The target is a THAP4-like heme-binding beta-barrel domain-containing protein from Actinomycetes.

Target sequence: MALSDLDFFIGAWKAEGRFHDTPFGAGKPIEMVITGTREEREHWTMVRTEELATEQNPDPLTARYIWGYDEQAGEFTAEWFDGNGGRATQRSKGWEGDKLVFEGTITMGGHSLPLRDSFTRLADDRYYHIGETDLGNGWITVDDETATRS

Starting nanobody, numbered sequentially: QVQLQESGGGLVQPGSSLRLSCAASGFSSDDYMIHWVRQAPGKGPEWVSSIDDSGKTTNYATSVKGRFSISRDNPSKTLYLQMNSLRPEDSAVYYCAATRQDGGRYAFFFFAYRGQGTQVTVSS

Co-folded model of the target and the binder:
């Protein structure tokens, strides 16, 4: 297992999906552009996400995922930073078939929640993503999107 | 400055009812959803119930649905949690909290605006 196992995400993508209704707010449709690059002398994979401004999403979120590989643990690492000041730390055991799951915590305002991000490879040019959290009552879906390579 | 103050907790027997109150000041209710969240000793916080700015849309955790009822009185800026058929498992410090409606992927502010809490203890 090596960082090159994540090369599928390198390139440019367009995604469509939605935020779901949660106790934190009403859901909304989202459109985004996603750019995956290999950075810092090939030690890191950077995935930048930019939601598009629309009437239904007038204050779009931007974020960066930084993926690495921890050779001693034999696991992928992920750090997330977003335009609302949220940060997350996650790990993944890699691909199991066409599914890649990162699990860890999101932290904001001195509070932490579980965070799970699952990616399903649908084709060489298409994947599906689900983001989930747990409010103390079991996992709930926060967002899902289908991404297509541009 | 946003402030929230909870009251109405106490020591009660199983099967009893309590009504918690949350006095809100320093913000418009139209900008925020309001929640009740509880935390038992040695556990993480648990979301209990939510109500939107109009008071029309309410949601409940499965463990309290049918027993608890959230409401709000926007003119007085006061929120309520009516708790019926209380169980020992409901023992916790109860907080009211506010979140921004456009928090999107994460409710990053649901603990940003909360009070000191009010203790509910259910024991025989």
């Amino acid at each position: 297992m090596a960082l090159s196992d994540l090369d599928f995400f390198i390139g440019a993508w367009k995604a469509e999906g939605r935020f779901h209704d949660t106790p934190f707010g009403a859901g909304k449709p989202i459109e985004m552009v996603i750019t995956g690059t290999r950075e810092e002398r090939e030690h890191w994979t950077m995935v930048r996400t930019e939601e598009l401004a629309t009437e239904q999403n007038p204050d779009p979120l931007t974020a960066r995922y930084i993926w690495g590989y921890d050779e001693q643990a034999g696991e992928f690492t992920a750090e997330w930073f977003d335009g609302n000041g949220g940060r997350a730390t996650q790990r993944s055991k890699g691909w199991e078939g066409d599914k890649l799951v990162f699990e860890g915590t999101i932290t904001m305002g001195g509070h932490s929640l579980p965070l799970r991000d699952s990616f399903t490879r649908l084709a060489d040019d298409r994947y599906y993503h689900i983001g989930e959290t747990d409010l103390g009552n079991g996992w709930i879906t926060v967002d899902d999107e289908t991404a297509t390579r541009s | 400055q946003v402030q929230l103050q909870e009251s109405g907790g106490g020591l009660v027997q199983p099967g009893s009812s309590l009504r918690l109150s949350c006095a809100a000041s320093g913000f418009s209710s139209d900008d925020y959803m309001i929640h009740w969240v509880r935390q038992a000793p040695g556990k993480g916080p648990e979301w209990v119930s939510s109500i939107d700015d109009s008071g029309k849309t309410t949601n409940y955790a499965t463990s309290v649905k049918g027993r608890f009822s959230i409401s709000r009185d926007n003119p007085s800026k006061t929120l309520y949690l009516q708790m019926n058929s209380l169980r020992p498992e409901d023992s916790a410090v109860y907080y009211c909290a506010a979140t921004r409606q456009d928090g999107g992927r994460y409710a990053f502010f649901f603990f940003a605006y909360r009070g000191q809490g009010t203790q509910v203890t259910v024991s025989s």

The structures and binding effects described here are computed predictions, with no experimental measurements behind them.

The first variant makes two swaps in the binder's CDR3 loop, Thr99→Ser and Arg105→Phe. The starting design has no reliable pose, so neither old residue has assignable contacts. The pair is predicted to improve binding and is kept. Ser99 hydrogen-bonds to the backbone of target Phe24, while Phe105 rests against target Leu113, Thr133 and Val142. Either contact could help seat the loop.

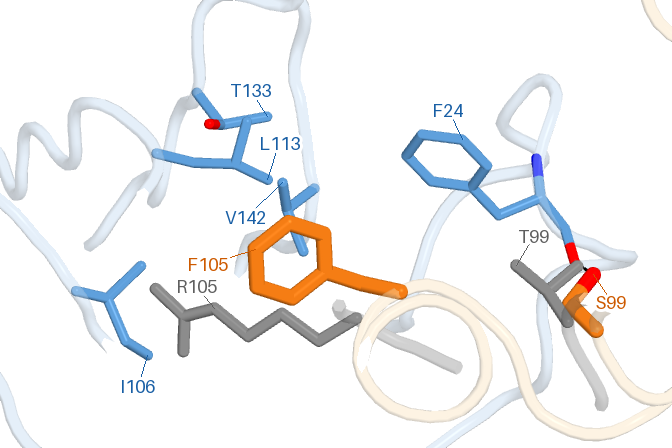
Arg105→Phe and Thr99→Ser near target Phe24, Leu113 and Val142, with the old binder overlaid on the new pose, old side chains gray, new ones orange and target residues blue. Each close-up shows one of several predicted models, with close polar atoms joined by dashes; the description keeps to bonds found in a majority of the models.

Next come Phe105→Ser, Tyr106→Arg and Phe109→Leu. Phe105 holds the patch just described. Tyr106 hydrogen-bonds to target Asp82 and touches target Leu61, Asn84, Ile106 and Met108, while Phe109 meets target Met108, His111 and Leu113. This variant has higher predicted affinity than the best design so far and replaces it.

The pose shifts. Arg106 forms salt bridges with target Asp117 and Asp143 and lies against target Trp80, Ile106 and Leu115. Ser105 hydrogen-bonds to target Asn84, Leu109 touches target Ile106 and Leu113, and the backbone of binder Gly104 bonds to target Lys28. Arginine's long stem and positive tip plausibly suit a site that is both hydrophobic and acidic, though the three swaps share the credit.

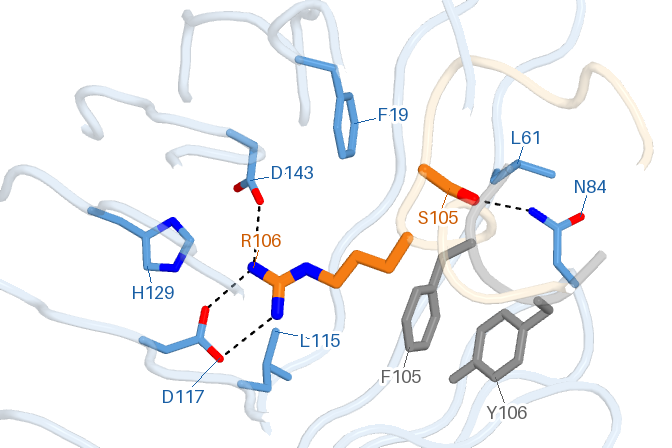
Tyr106→Arg and Phe105→Ser near target Asn84, Asp117 and Asp143, with the old binder overlaid on the new pose.

Met33→Leu, in CDR1, is paired with Phe111→Gln in CDR3. Both old residues touch target Phe24, and Phe111 also contacts target His111, with a hydrogen bond from its backbone. The pair is computed to be strongly unfavorable for binding and is dropped. No reliable pose emerges, perhaps because the hydrophobic cover around target Phe24 is disturbed.

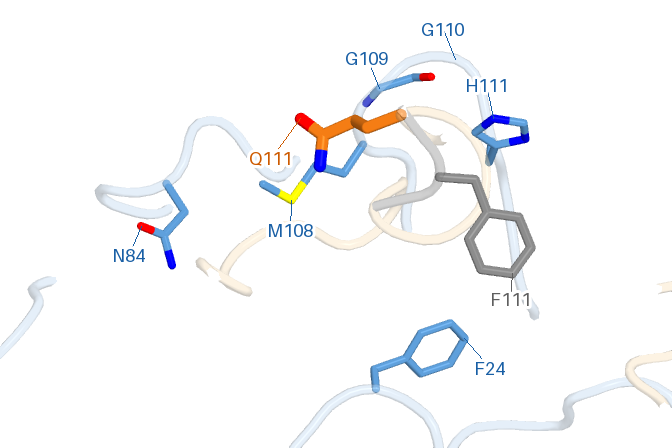
Phe111→Gln near target Phe24 and His111, with the variant overlaid on the earlier pose.

Asp102→Gly removes a CDR3 side chain that only grazes target Phe24. The swap improves modelled binding and is carried forward. Gly102 merely brushes target Phe24 and Gly25, but packing changes elsewhere. Binder Ser50, Ser99 and Leu109 gain contact with target Pro23, Phe24 and Thr133, respectively, while binder Phe108 loses its packing against target Phe24, Thr133 and Val142. Glycine's flexibility may let the loop settle more comfortably.

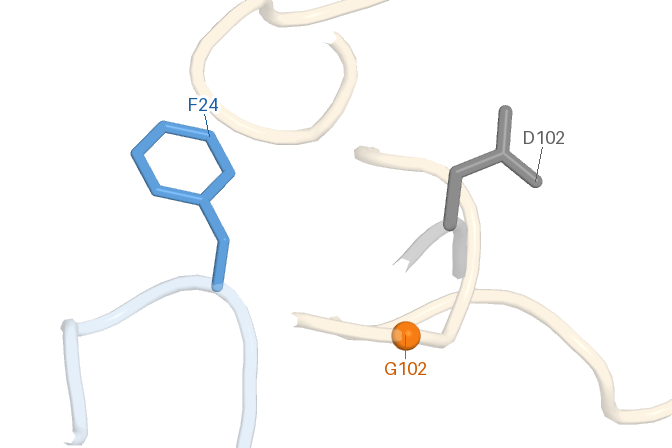
Asp102→Gly beside target Phe24.

Gly104→Gln adds a side chain where the binder's backbone hydrogen-bonds to target Lys28. Predicted affinity is far lower than for the best design so far, so glycine stays. The variant cannot be placed confidently on the target. The loop may need a backbone shape here that glycine adopts more easily.

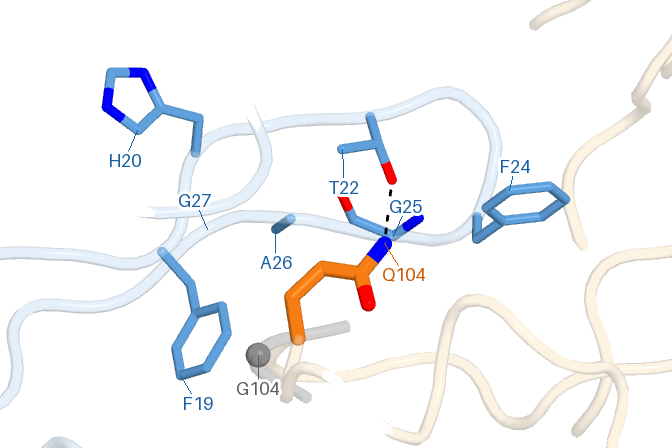
Gly104→Gln near target Phe19, Phe24 and Ala26.

Another variant combines Met33→Tyr, Gly104→Gln and Phe111→Pro. Met33 and Phe111 both lean on target Phe24, and Gly104 bonds to target Lys28. The combination is predicted to be highly unfavorable and is discarded. It has no dependable pose. Gln104 is damaging enough alone, so this says little about the other two swaps.

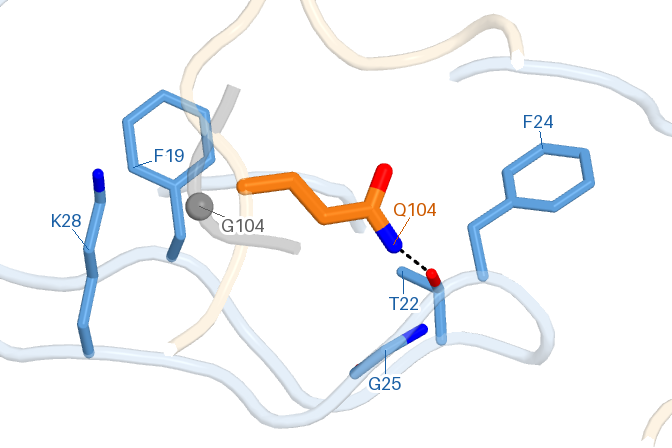
Gly104→Gln near target Phe19, Phe24 and Lys28.

Gly104→Gln is then paired with Phe108→Gly. Gly104 has its bond to target Lys28, whereas Phe108 only skims target Phe24. The pair greatly weakens computed binding and is not kept. Gln104 retains the backbone bond, packs against target Phe19 and Lys28, and bonds to the backbone of target Ala26. Some packing is gained elsewhere, but losses include the backbone bond from binder Trp47 to target Asn137 and the packing of binder Ser99 against target Phe24. New local contacts apparently need not mean a better overall fit.

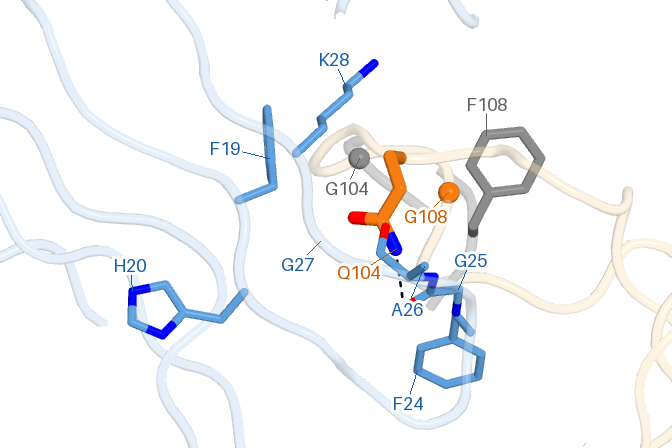
Gly104→Gln and Phe108→Gly with target Phe19, Phe24, Ala26 and Lys28.

Met33→Tyr and Ile34→Met alter neighbors in CDR1. Met33 touches target Phe24, and Ile34 has no consistent target contact. The variant's expected affinity is much lower, and the best design so far stands. Without a reliable pose, contacts cannot explain this. Position 34 usually points into a nanobody's core, so changing it might unsettle the loop.

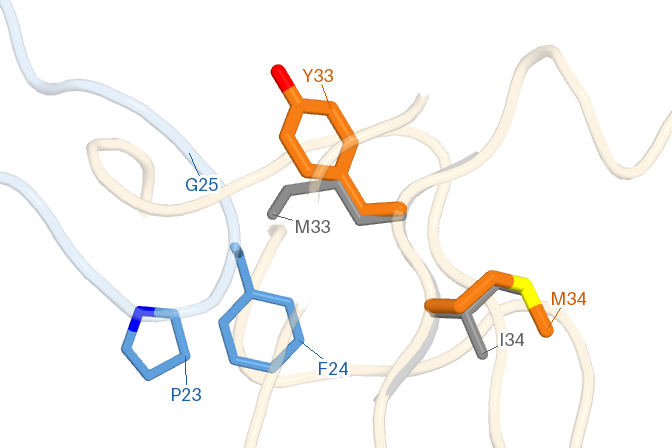
Met33→Tyr and Ile34→Met near target Pro23, Phe24 and Gly25, overlaid on the earlier pose.

His35→Gln replaces another CDR1 residue that lies against target Phe24. The swap is modelled as very unfavorable for binding, and histidine is retained. No convincing pose remains. Glutamine keeps hydrogen-bonding ability but lacks a ring, which suggests that histidine's flat shape matters here.

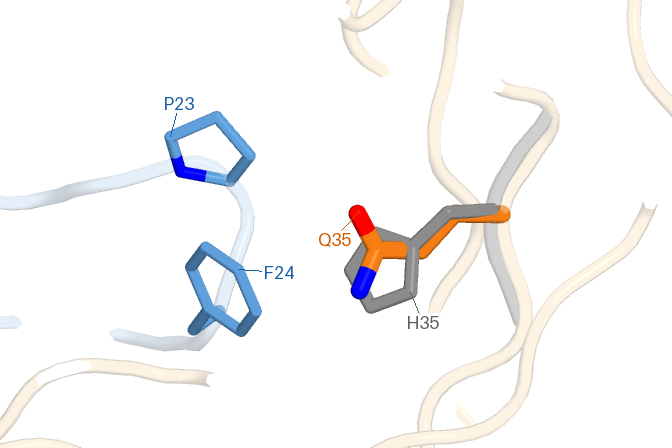
His35→Gln near target Pro23 and Phe24, overlaid on the earlier pose.

Met33→Trp comes with Phe110→Leu. Met33 contacts target Phe24, while Phe110, in CDR3, spans target strand residues Ile106, Thr107, Met108, His111, Ser112 and Leu113. These swaps are predicted to weaken binding sharply and are set aside. The pose becomes uncertain. Leucine may cover that broad patch poorly, or tryptophan may fit badly, and the two effects cannot be separated.

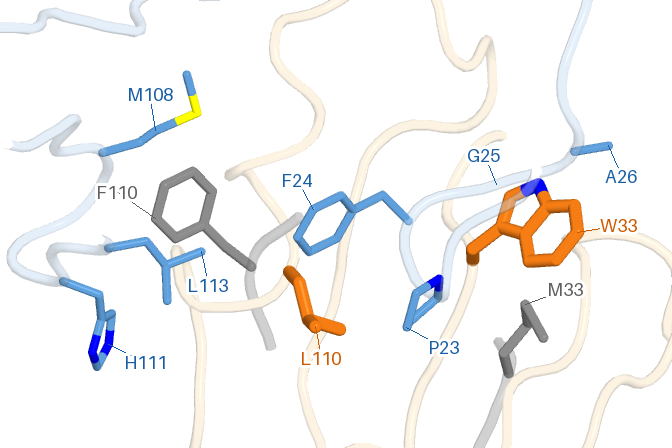
Phe110→Leu and Met33→Trp with target Phe24, Met108, His111 and Leu113.

Phe108→Gly is now tried alone, removing a ring that hardly reaches target Phe24. This variant has higher computed affinity and becomes the best design so far. Gly108 makes similarly faint contact, so the contacts do not explain the gain. The result does point to Gln104 as the liability when these two swaps appear together.

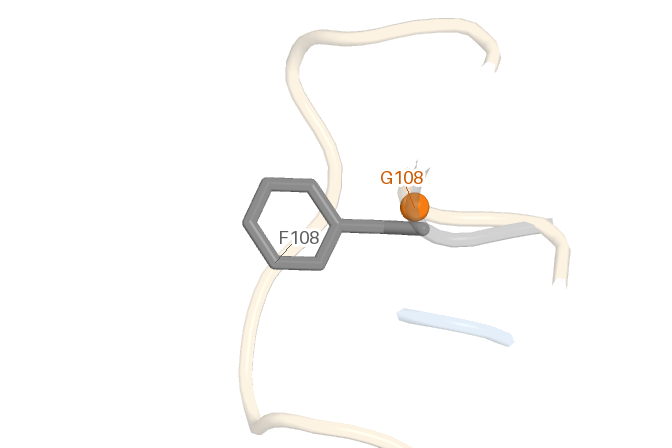
Phe108→Gly, with no target residue near enough to be drawn.

Arg106→Ser shortens the residue that pairs with target Asp117 and Asp143 and touches target Trp80 and Ile106. The swap is strongly unfavorable for predicted binding, so arginine stays. No trustworthy pose is found. Serine offers neither the charge nor the reach, which supports reading Arg106 as an anchor.

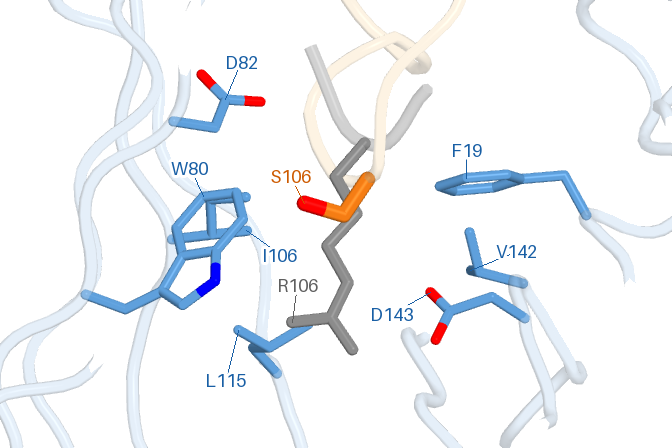
Arg106→Ser near target Trp80, Leu115 and Asp143, overlaid on the earlier pose.

Asn59→Thr in CDR2 accompanies Gly103→Ala in CDR3. Asn59 lightly touches target Pro23, and Gly103 brushes target Phe24, Gly25 and Ala26. Modelled affinity falls far below that of the best design so far, and neither swap is kept. Thr59 has no persistent contact, and Ala103 grazes only target Ala26. Such small changes hardly explain the loss, though alanine may restrict a glycine-rich turn.

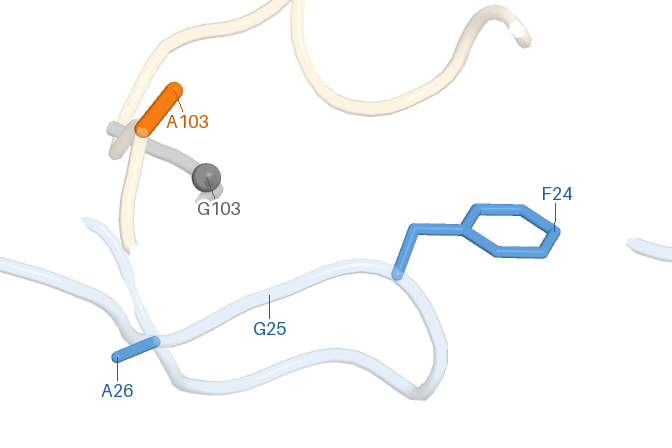
Gly103→Ala beside target Phe24, Gly25 and Ala26.

Met33→Tyr is next combined with Gln101→Asn in CDR3. Met33 sits against target Phe24, while Gln101 has no lasting target contact. The pair is predicted to be favorable for binding and is adopted. Tyr33 covers target Phe24 and Gly25, and Asn101 skims the same loop. Binder His35 gains target Pro23 and binder Leu109 gains target Thr22 and Phe24, although binder Arg106 loses target Ile106. The binder seems to enclose the target loop more fully. Neither swap is isolated, but tyrosine evidently can fit at 33, despite its poor showing with other partners.

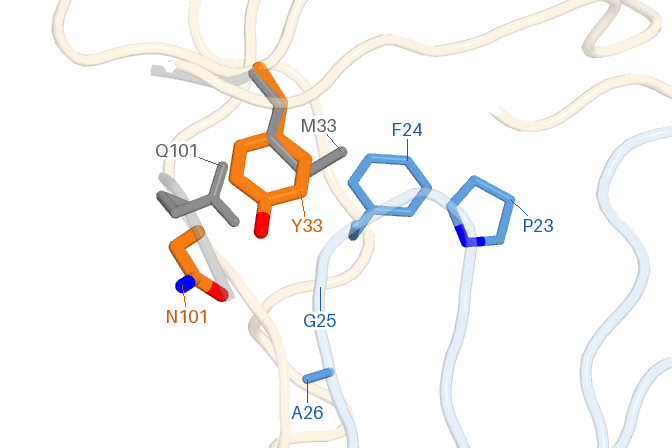
Met33→Tyr and Gln101→Asn beside target Pro23, Phe24, Gly25 and Ala26.

Asn101→Pro, Phe110→Val and Phe111→Thr are made together. Asn101 skims target Phe24 through Ala26, Phe110 spans its strand patch, and Phe111 touches target Phe24. The swaps greatly weaken predicted binding and are rejected. Val110 no longer reaches target Thr107 or Ser112, and Pro101 and Thr111 make only glancing contacts. Binder Arg106 gains a hydrogen bond to target His129, but binder His35 and Ser99 lose packing against target Pro23 and Phe24, respectively. Lost aromatic surface is a plausible cause, and proline's rigidity may contribute.

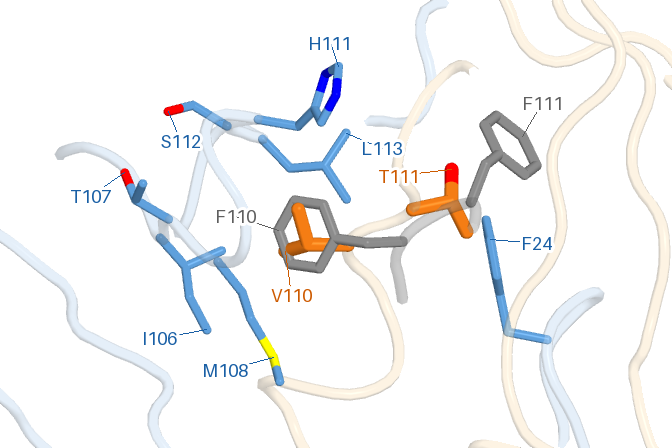
Phe110→Val and Phe111→Thr with target Phe24, Thr107, His111 and Ser112.

The best design overall carries Met33→Tyr, Thr99→Ser, Gln101→Asn, Asp102→Gly, Arg105→Ser, Tyr106→Arg, Phe108→Gly and Phe109→Leu. It is predicted to bind far better than the start, with a confidently modelled interface.

Final sequence: QVQLQESGGGLVQPGSSLRLSCAASGFSSDDYYIHWVRQAPGKGPEWVSSIDDSGKTTNYATSVKGRFSISRDNPSKTLYLQMNSLRPEDSAVYYCAASRNGGGSRAGLFFAYRGQGTQVTVSS

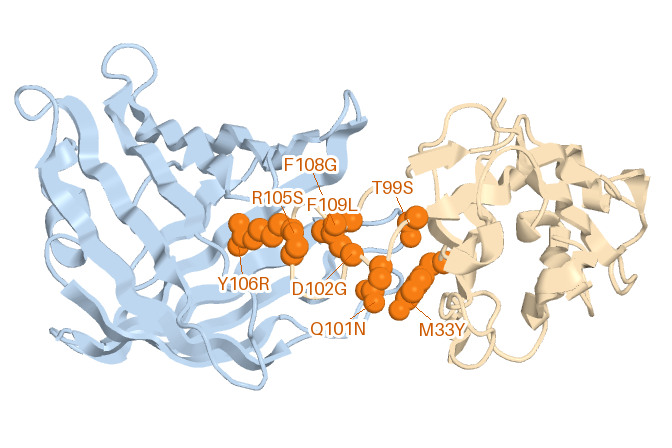
The final complex, with the target pale blue, the binder pale orange and side chains that differ from the start as orange spheres.

The predictions favor a binder that holds three parts of this target. The loop around target Phe24 suits the rings of binder Tyr33, His35 and Phe111, supported by a small Ser99 and a hydrophobic Leu109. Target Asp117 and Asp143 call for a long, positive side chain, supplied by binder Arg106. The target strand surface from Ile106 to Leu113 appears to prefer a broad aromatic group, binder Phe110.

Hydrogen bonds complete the fit. The backbones of binder Gly102 and Gly104 bond to target Phe24 and Lys28, binder Ser50 and Ser105 bond to target Pro23 and Asn84, and the binder's framework residues Glu46 and Trp47 engage target Leu135 through Asn137. Glycine is favored at binder positions 102, 104 and 108.

The clearest things to avoid in the binder are serine at 106 and glutamine at 35 or 104. Replacing the rings at 110 and 111, or changing Ile34, Asn59 or Gly103, also looks risky, though that evidence comes only from combined swaps.